Interviewer: The target is a HicB-like antitoxin domain-containing protein from the Terrabacteria group.

Target sequence: MTADERGHYSMVIEWEPQDRIFVVTVPELPGCRSHGETYEEALRQGREVIDLWLDAARDWGTPIPPPRYFDLGDDRAHTLSTPGAAPVGVQ

Starting minibinder: MASKKSRKSGRFSESAGFFAEQIENFIKRLAEEKKDMPEEEVKKIVEEEKKTRERYAKRMLRHLYESERKEFEEAVNEFLEELEALANR

Co-folded model of the target and the binder:
């Protein structure tokens, strides 16, 4: 089964202008970060550091936070429909 | 008191700190558990854990900024030495 829940964590990739590098962070996992010279490399490194973080947590008994799943759970998805008026700025 | 240096050179130190903290937590746990273990069992556990921690530390290095690597390696080595001390005491 390749649909490992360990691969469902969120990743945020941001440009860091001082060092001119992409930084990937994993919001659910404290201290879980990496970097790359391209988006693709940052993504690859992000998956690697997630695996590392989870391996360490499992071996040492650290609680593993669950992934944050995509959630349309408010009316922002509803405001994307064309209600015939300006969208509601929410939240 | 001690100011947070909020350091750019330590931008990835949070990751290194988390990893090193896990080793420290293991040491505290083993120090309590060893009271109910034969010394040979403790030595075996320590030797195995040192190998595991060294392997994880090597994997972590490429995810750290260069400036974080020395601090991380020093922290890991200090904890590995502390692990070894538990096996001898």
């Amino acid at each position: 089964m390749t649909a490992d829940e360990r691969g469902h964590y969120s990743m945020v990739i941001e440009w860091e202008p001082q060092d001119r590098i992409f930084v990937v962070t994993v919001p659910e996992l404290p201290g879980c970060r990496s970097h790359g010279e391209t988006y693709e490399e940052a993504l690859r490194q992000g998956r690697e550091v997630i695996d590392l973080w989870l391996d360490a947590a499992r071996d040492w008994g650290t609680p593993i936070p669950p992934p944050r799943y995509f959630d349309l759970g408010d009316d922002r998805a509803h405001t994307l429909s064309t209600p015939g008026a300006a969208p509601v700025g929410v939240q | 008191m001690a100011s947070k240096k909020s350091r750019k050179s330590g931008r990835f130190s949070e990751s290194a700190g988390f990893f090193a903290e896990q080793i420290e937590n293991f040491i505290k746990r083993l120090a309590e558990e060893k009271k109910d273990m034969p010394e040979e069992e403790v030595k075996k556990i320590v030797e195995e854990e040192k190998k595991t921690r060294e392997r994880y530390a090597k994997r972590m290095l490429r995810h750290l900024y260069e400036s974080e690597r020395k601090e991380f390696e020093e922290a890991v080595n200090e904890f590995l030495e502390e692990l070894e001390a538990l096996a001898n005491r």

Designer: Every structure and binding outcome here is a computed prediction, and nothing is measured.

Interviewer: Binder S15, in helix 2, rests against target G31 and hydrogen-bonds to its backbone. Give me a call on S15→G: keep, cut, or indifferent?

Designer: Indifferent; predicted binding is flat. Glycine only grazes target G31, while binder E68 gains a salt bridge to target R33. The serine's hydrogen bond seems dispensable. The starting design remains the reference, meaning the best so far, on which each mutant is built.

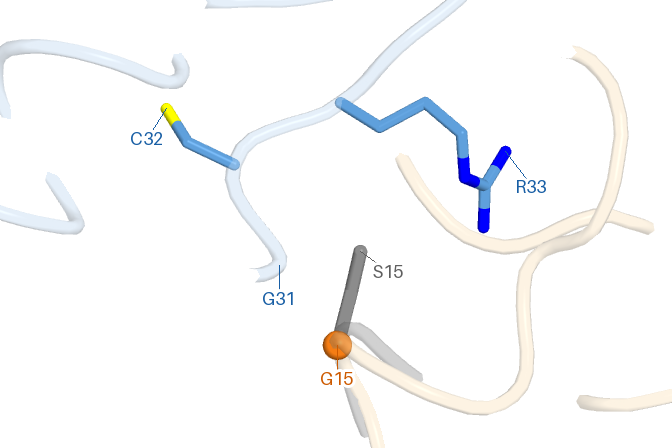
S15→G near target G31, C32 and R33, with the old side chain gray, the new residue orange and the target blue. These views use one predicted model apiece and draw its polar contacts as dashes; only those that persist from model to model count as bonds in the text.

Interviewer: Binder Q22 lies against target W60 and hydrogen-bonds to T62. Binder H63 touches target S34, Q45, E48 and V49, hydrogen-bonding to the first two, and binder L64 brushes target H35. Tell me if Q22→R, H63→L and L64→F compromise binding.

Designer: Yes, predicted binding is severely compromised, and the reference stays. The mutant cannot be placed reliably on the target. Leucine cannot supply histidine's side-chain hydrogen bonds, which may contribute, but any of the three mutations could be responsible.

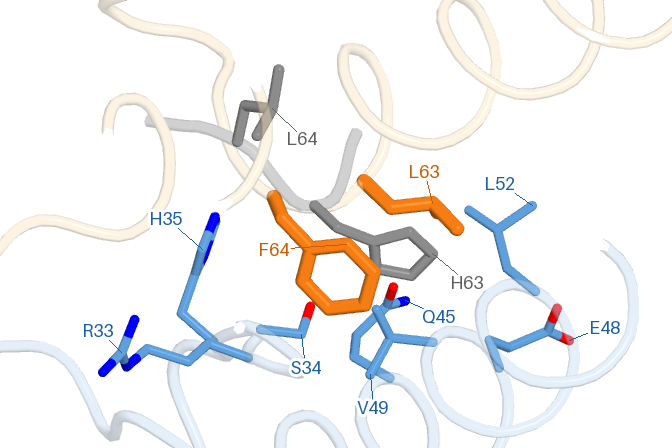
H63→L and L64→F laid onto the reference's pose, near target S34, H35, Q45 and V49.

Interviewer: In helix 3, binder E49 hydrogen-bonds to target W60, and binder R62 forms a salt bridge with target E48. Is a mutant combining Q22→R, E49→D, R62→H and L64→D predicted to be the better binder?

Designer: No, predicted far worse, with no trustworthy bound arrangement. The shorter side chains at 49 and 62 may fall short of their partners. Q22→R also recurs, making it a suspect without isolating it.

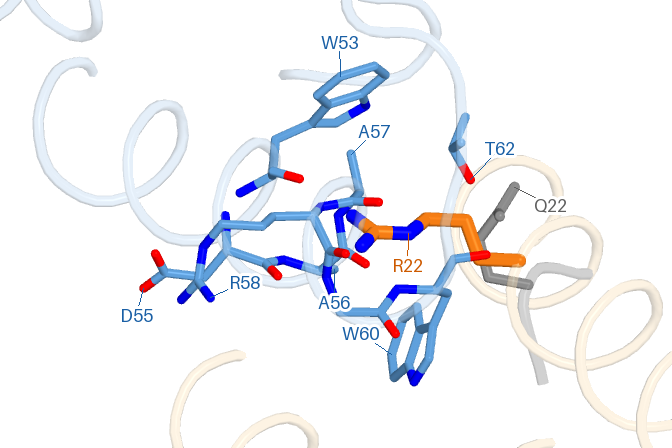
Q22→R laid onto the reference's pose, near target D59, W60 and T62.

Interviewer: Binder K8 has no lasting contact, binder F12 skims target R33, and binder F18 leans on target W53. What is your call on K8→E, F12→L and F18→Y?

Designer: Indifferent; modelled binding is about level, so they are not carried forward. Binder Y18 lies against target W60 and T62, hydrogen-bonding to T62, while the other two hold no contact. Binder R62 loses its salt bridge, so gains and losses may cancel.

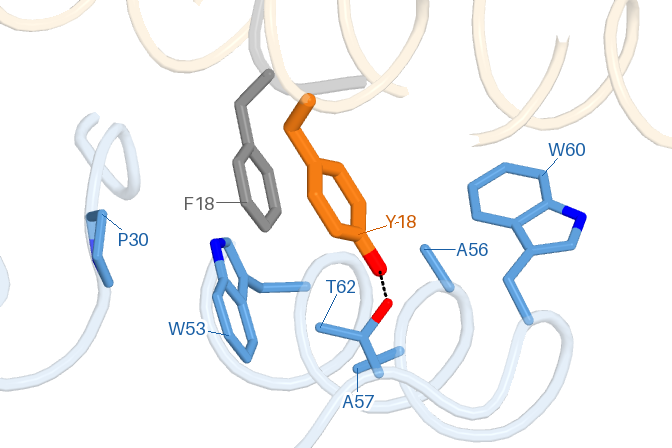
F18→Y among target P30, W53, W60 and T62.

Interviewer: Binder Y56, in helix 3, covers target L52, D55, A56, D59 and W60, hydrogen-bonding to D59 and the D55 backbone. Three binder arginines pair with target acids: R11 with E16 and D19, R59 with D55, and R62 with E48. Do R11→P, Y56→K, R59→E and R62→A compromise binding?

Designer: Yes, heavily, in the prediction, and no dependable complex emerges. Removing those arginines and a broad aromatic contact, while putting an acid near target D55, probably suits this acidic surface poorly.

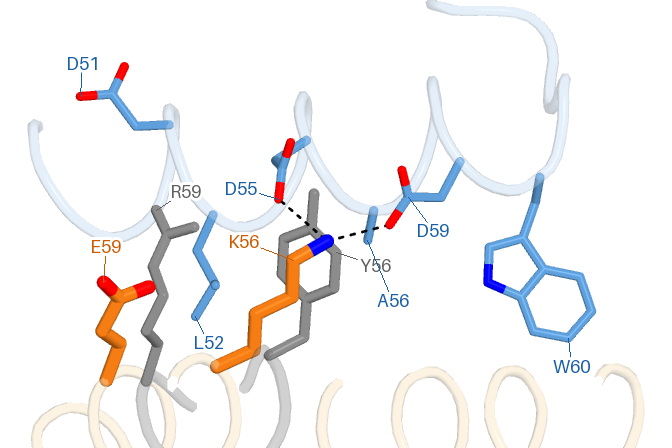
Y56→K and R59→E beside target L52, D55, D59 and W60.

Interviewer: Binder R53 rests on target W60, which binder Y56 also touches. Is the mutant with F12→Q, R53→K and Y56→K predicted to bind better?

Designer: No, predicted worse. Binder K53 still meets target W60, and binder Q12 has no stable partner. Binder K56 makes only a salt bridge to target D55, and binder E49 loses its hydrogen bond. Although new polar contacts form with target R33, I suspect they and the lysine's charge cannot replace the ring's packing.

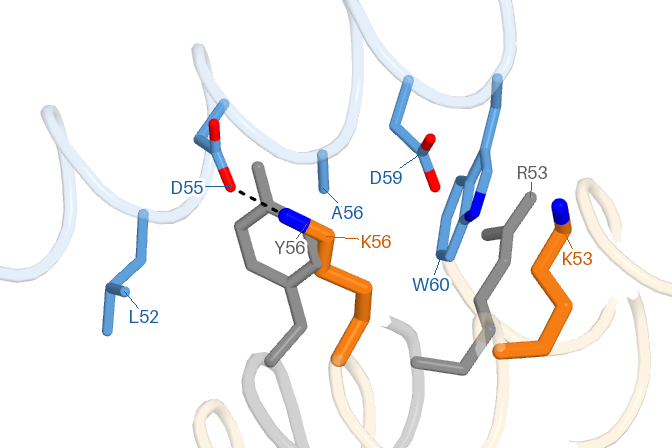
Y56→K and R53→K near target L52, D55 and W60.

Interviewer: Binder R29 just reaches target W60, the hydrogen-bond partner of binder E49. Binder Y56 and R59 both contact target L52 and D55. Keep, cut, or indifferent on R29→N, E49→D, Y56→T and R59→M?

Designer: Cut; computed binding worsens sharply, and the binder's placement is too uncertain to read contacts. Threonine offers much less surface than tyrosine, and methionine cannot form a salt bridge. Both are plausible costs, though inseparable from the other mutations.

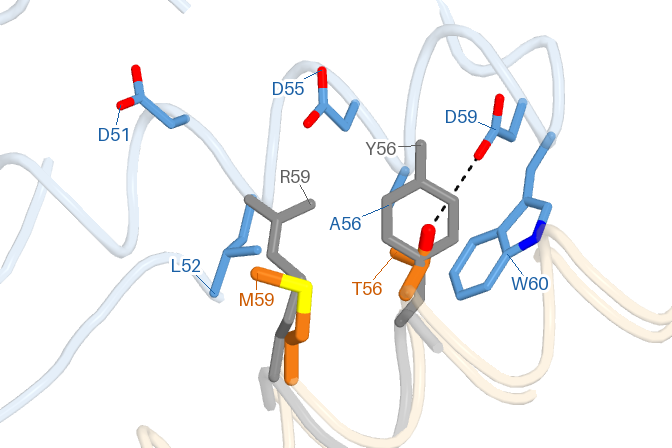
Y56→T and R59→M near target L52, D55, A56 and D59.

Interviewer: Binder E14 makes a salt bridge with target R33, while binder E49 and L64 sit by target W60 and H35. Tell me if E14→A, E49→R and L64→N compromise binding.

Designer: Yes, expected binding falls a long way, with no credible docking. Alanine cannot pair with target R33, but without reliable contacts the cause stays open.

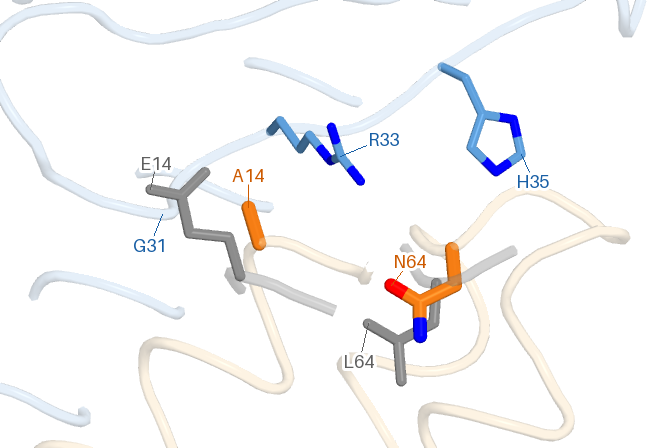
E14→A and L64→N with target G31, R33 and H35.

Interviewer: Binder E49, Y56 and R59 supply polar bonds to target W60, D59 and D55. Is the mutant with E49→R, Y56→F and R59→K predicted to be better?

Designer: No, predicted comparable, so the reference stands. Binder R49 forms a salt bridge with target D59, binder F56 covers target L52, A56 and W60, and binder K59 touches only target L52. The ring at 56 may matter more than its hydroxyl, although new contacts, including binder I23 against target W60, could be compensating.

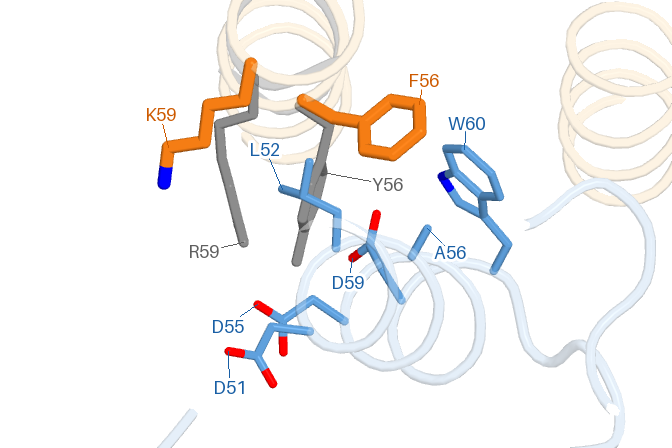
Y56→F and R59→K beside target L52, D55, A56 and W60.

Interviewer: Give me a call on E49→Q alone, replacing the binder glutamate that hydrogen-bonds to target W60.

Designer: Keep; predicted binding improves, and this becomes the reference. Binder Q49 only brushes target D59 and W60. Binder E14 gains contact with target G31, and binder H63 loses target E48. Those contacts do not explain the gain well. Removing a negative charge near target D59 may ease repulsion.

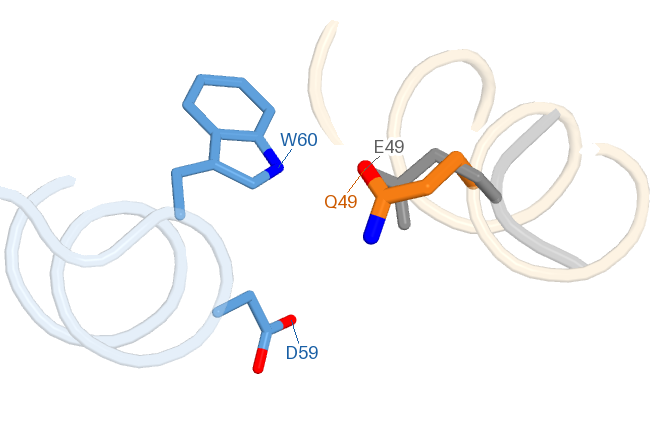
E49→Q beside target D59 and W60.

Interviewer: In this reference, binder R53 and M60 rest on target W60 and L52, respectively. Binder Y65, in a loop, lies against target R33, which binder E68 grazes. Do R53→L, M60→F, Y65→W and E68→W compromise binding?

Designer: Yes, modelled binding is compromised, so they are dropped. Binder W65 reaches target I21, V23 and H35 and hydrogen-bonds to D19. Binder F60 retains target L52, but binder L53 hardly meets target W60, and binder W68 finds no partner. Packing against target P30 and G31 is also lost, so the larger rings may unsettle the fit despite adding contacts.

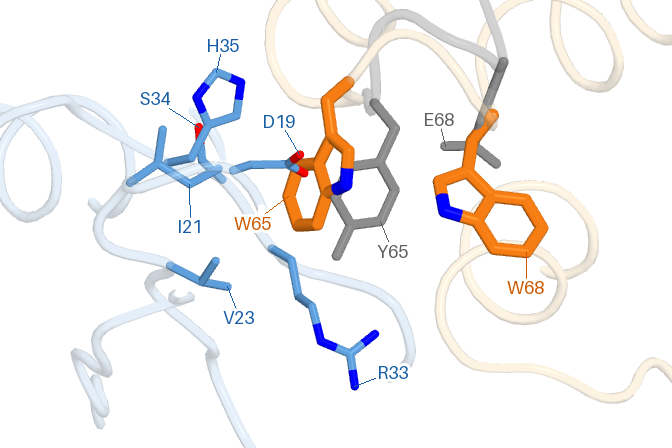
Y65→W and E68→W near target D19, I21, V23, R33 and H35.

Interviewer: Binder F18 now touches target P30 and W53, binder R53 lies on target W60, and binder F79, in helix 4, has no lasting target contact. Is the mutant with F18→W, R53→N and F79→L predicted to be the better binder?

Designer: Yes, predicted better, and all three enter the reference. Binder W18 spans target P30, W53 and W60. Target W60 also gains a hydrogen bond with binder N53 and packing from binder I23, while losing binder Y56. The larger ring plausibly fills this hydrophobic patch better, though no mutation can take sole credit.

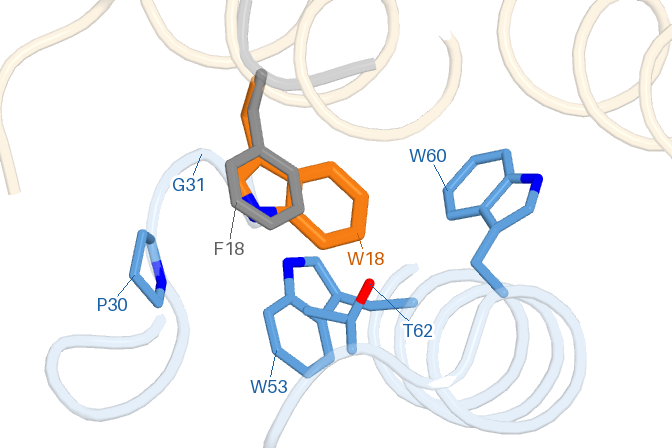
F18→W among target P30, W53 and W60.

Interviewer: Binder I23 presses on target W60, and binder F26 just reaches it. Binder Y56 covers target L52, D55, A56 and D59, while binder K4 holds no contact. Keep, cut, or indifferent on K4→R, I23→L, F26→Y and Y56→H?

Designer: Keep; computed binding improves, making this the reference. Binder L23 and Y26 both nestle against target W60. Binder H56 retains packing with target L52, D55 and A56 and the hydrogen bond to D59, while binder R4 stays unengaged. Fuller enclosure of target W60 may help, but the mutations arrive together.

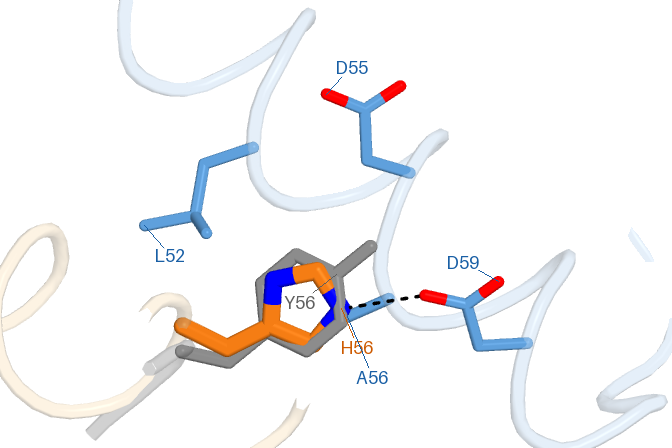
Y56→H beside target L52, D55, A56 and D59.

Interviewer: Binder L64, in the loop after helix 3, has only glancing contact with target H35. Tell me if L64→Q compromises binding.

Designer: Yes, predicted binding suffers, so leucine stays. Binder Q64 gains a backbone hydrogen bond with target H35, but binder E14 and S15 lose their contacts with target G31, and binder H56 loses target L52. Leucine may help position the binder. That would fit the poor predictions for the earlier mutants altering this position.

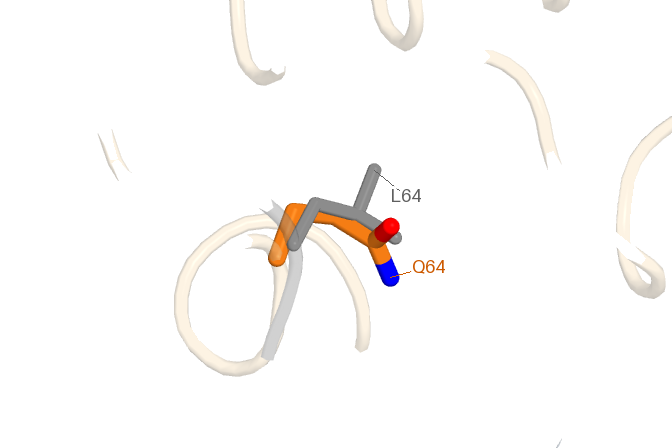
L64→Q in a binder loop.

Interviewer: Binder W18 and F19 lie against target W60, binder R29 hydrogen-bonds to its backbone, and binder N53 also bonds to it. Is the mutant with W18→M, F19→Y, R29→G and N53→I predicted to bind better?

Designer: No, predicted far worse. Binder M18 retains only target P30, and binder Y19 shifts to target L52, A56 and the W53 backbone. Binder G29 and I53 make neither of the old hydrogen bonds. Dismantling the surroundings of target W60 is the likely cost, even though binder Q49 and H56 pick up contacts with it.

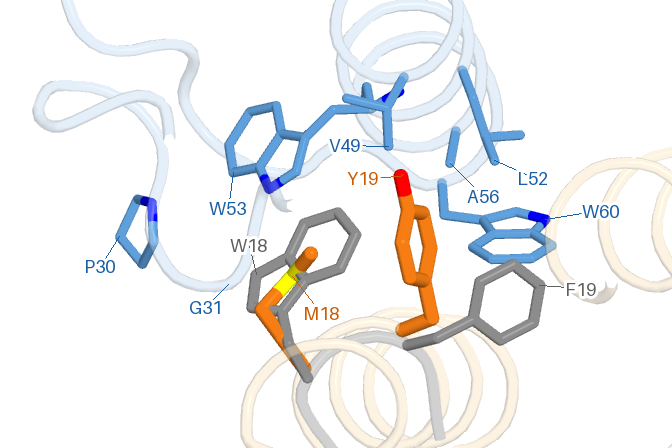
W18→M and F19→Y near target P30, L52, W53 and W60.

Interviewer: Binder E39, in helix 3, makes no persistent contact with the target. Your call on E39→K?

Designer: Indifferent; expected binding is flat, and the reference is unchanged. Lysine finds no partner either, which probably explains why reversing the charge matters little. Binder T52 loses contact with target D59 at no evident cost.

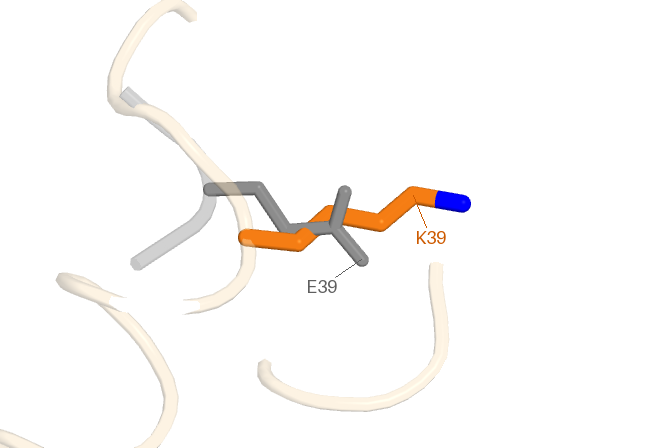
E39→K in binder helix 3.

Interviewer: Binder S15 still hydrogen-bonds to the backbone of target G31. Does S15→A compromise binding?

Designer: No, predicted binding is intact but about the same, so serine stays. Alanine gives up the bond and rests against target R33. Together with the glycine mutant, this suggests a small residue suffices here.

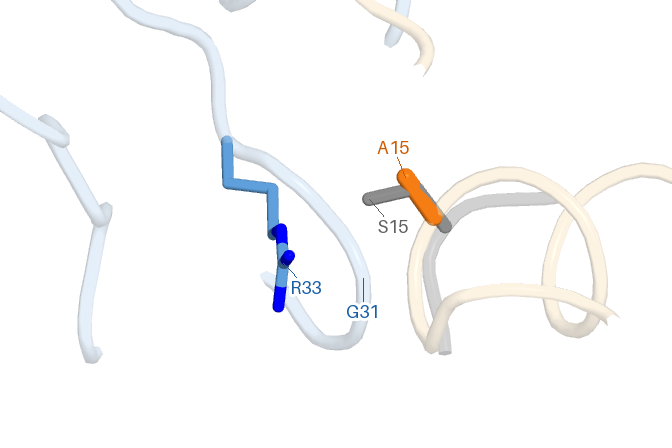
S15→A beside target G31 and R33.

Interviewer: Binder E71, in helix 4, has no regular partner on the target. Is E71→A predicted to be the better binder?

Designer: No, predicted comparable, and it is not adopted. Alanine is equally unengaged, so this position probably contributes little to the interface.

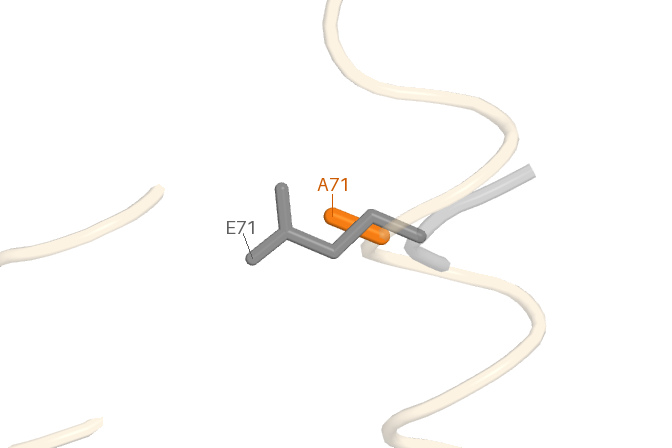
E71→A in binder helix 4.

Interviewer: Which design comes out best overall?

Designer: The reference carrying K4→R, F18→W, I23→L, F26→Y, E49→Q, R53→N, Y56→H and F79→L. It is predicted to bind far better than the start, with a confidently modelled interface.

Its sequence: MASRKSRKSGRFSESAGWFAEQLENYIKRLAEEKKDMPEEEVKKIVEEQKKTNERHAKRMLRHLYESERKEFEEAVNELLEELEALANR

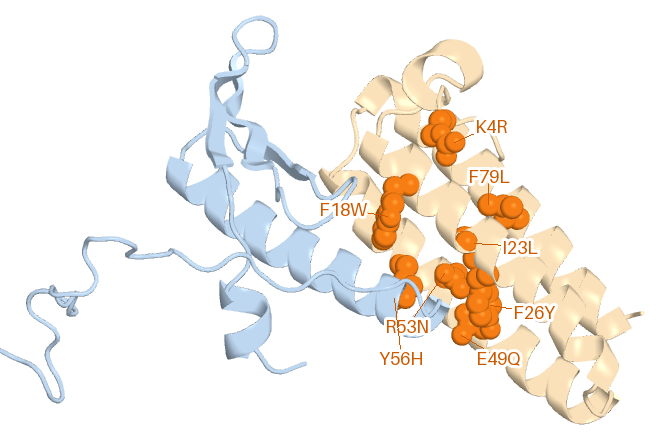
The whole final complex, with the target pale blue, the binder pale orange and side chains that differ from the start as orange spheres.

Interviewer: What does this target want from a binder?

Designer: The predictions favor surrounding target W60. On the binder, that means a large aromatic at 18 that also reaches target P30 and W53, packing from F19, L23 and Y26, and hydrogen bonds from R29 and N53. Binder Q22 adds packing and a bond to target T62.

Along the target helix bearing L52, D55 and D59, they favor a ring at binder 56, backed by binder R59 and M60, and neutral glutamine over glutamate at binder 49. Binder H63 supplies a polar ring against target S34 and V49. Binder 15 tolerates small residues, and the changes at binder 39 and 71 make little difference.

They disfavor replacing binder L64, putting lysine or threonine at binder 56, stripping several salt bridges at once, and thinning the contacts around target W60. Most of those lessons come from grouped mutations, so they are firmer for whole patches than for individual side chains.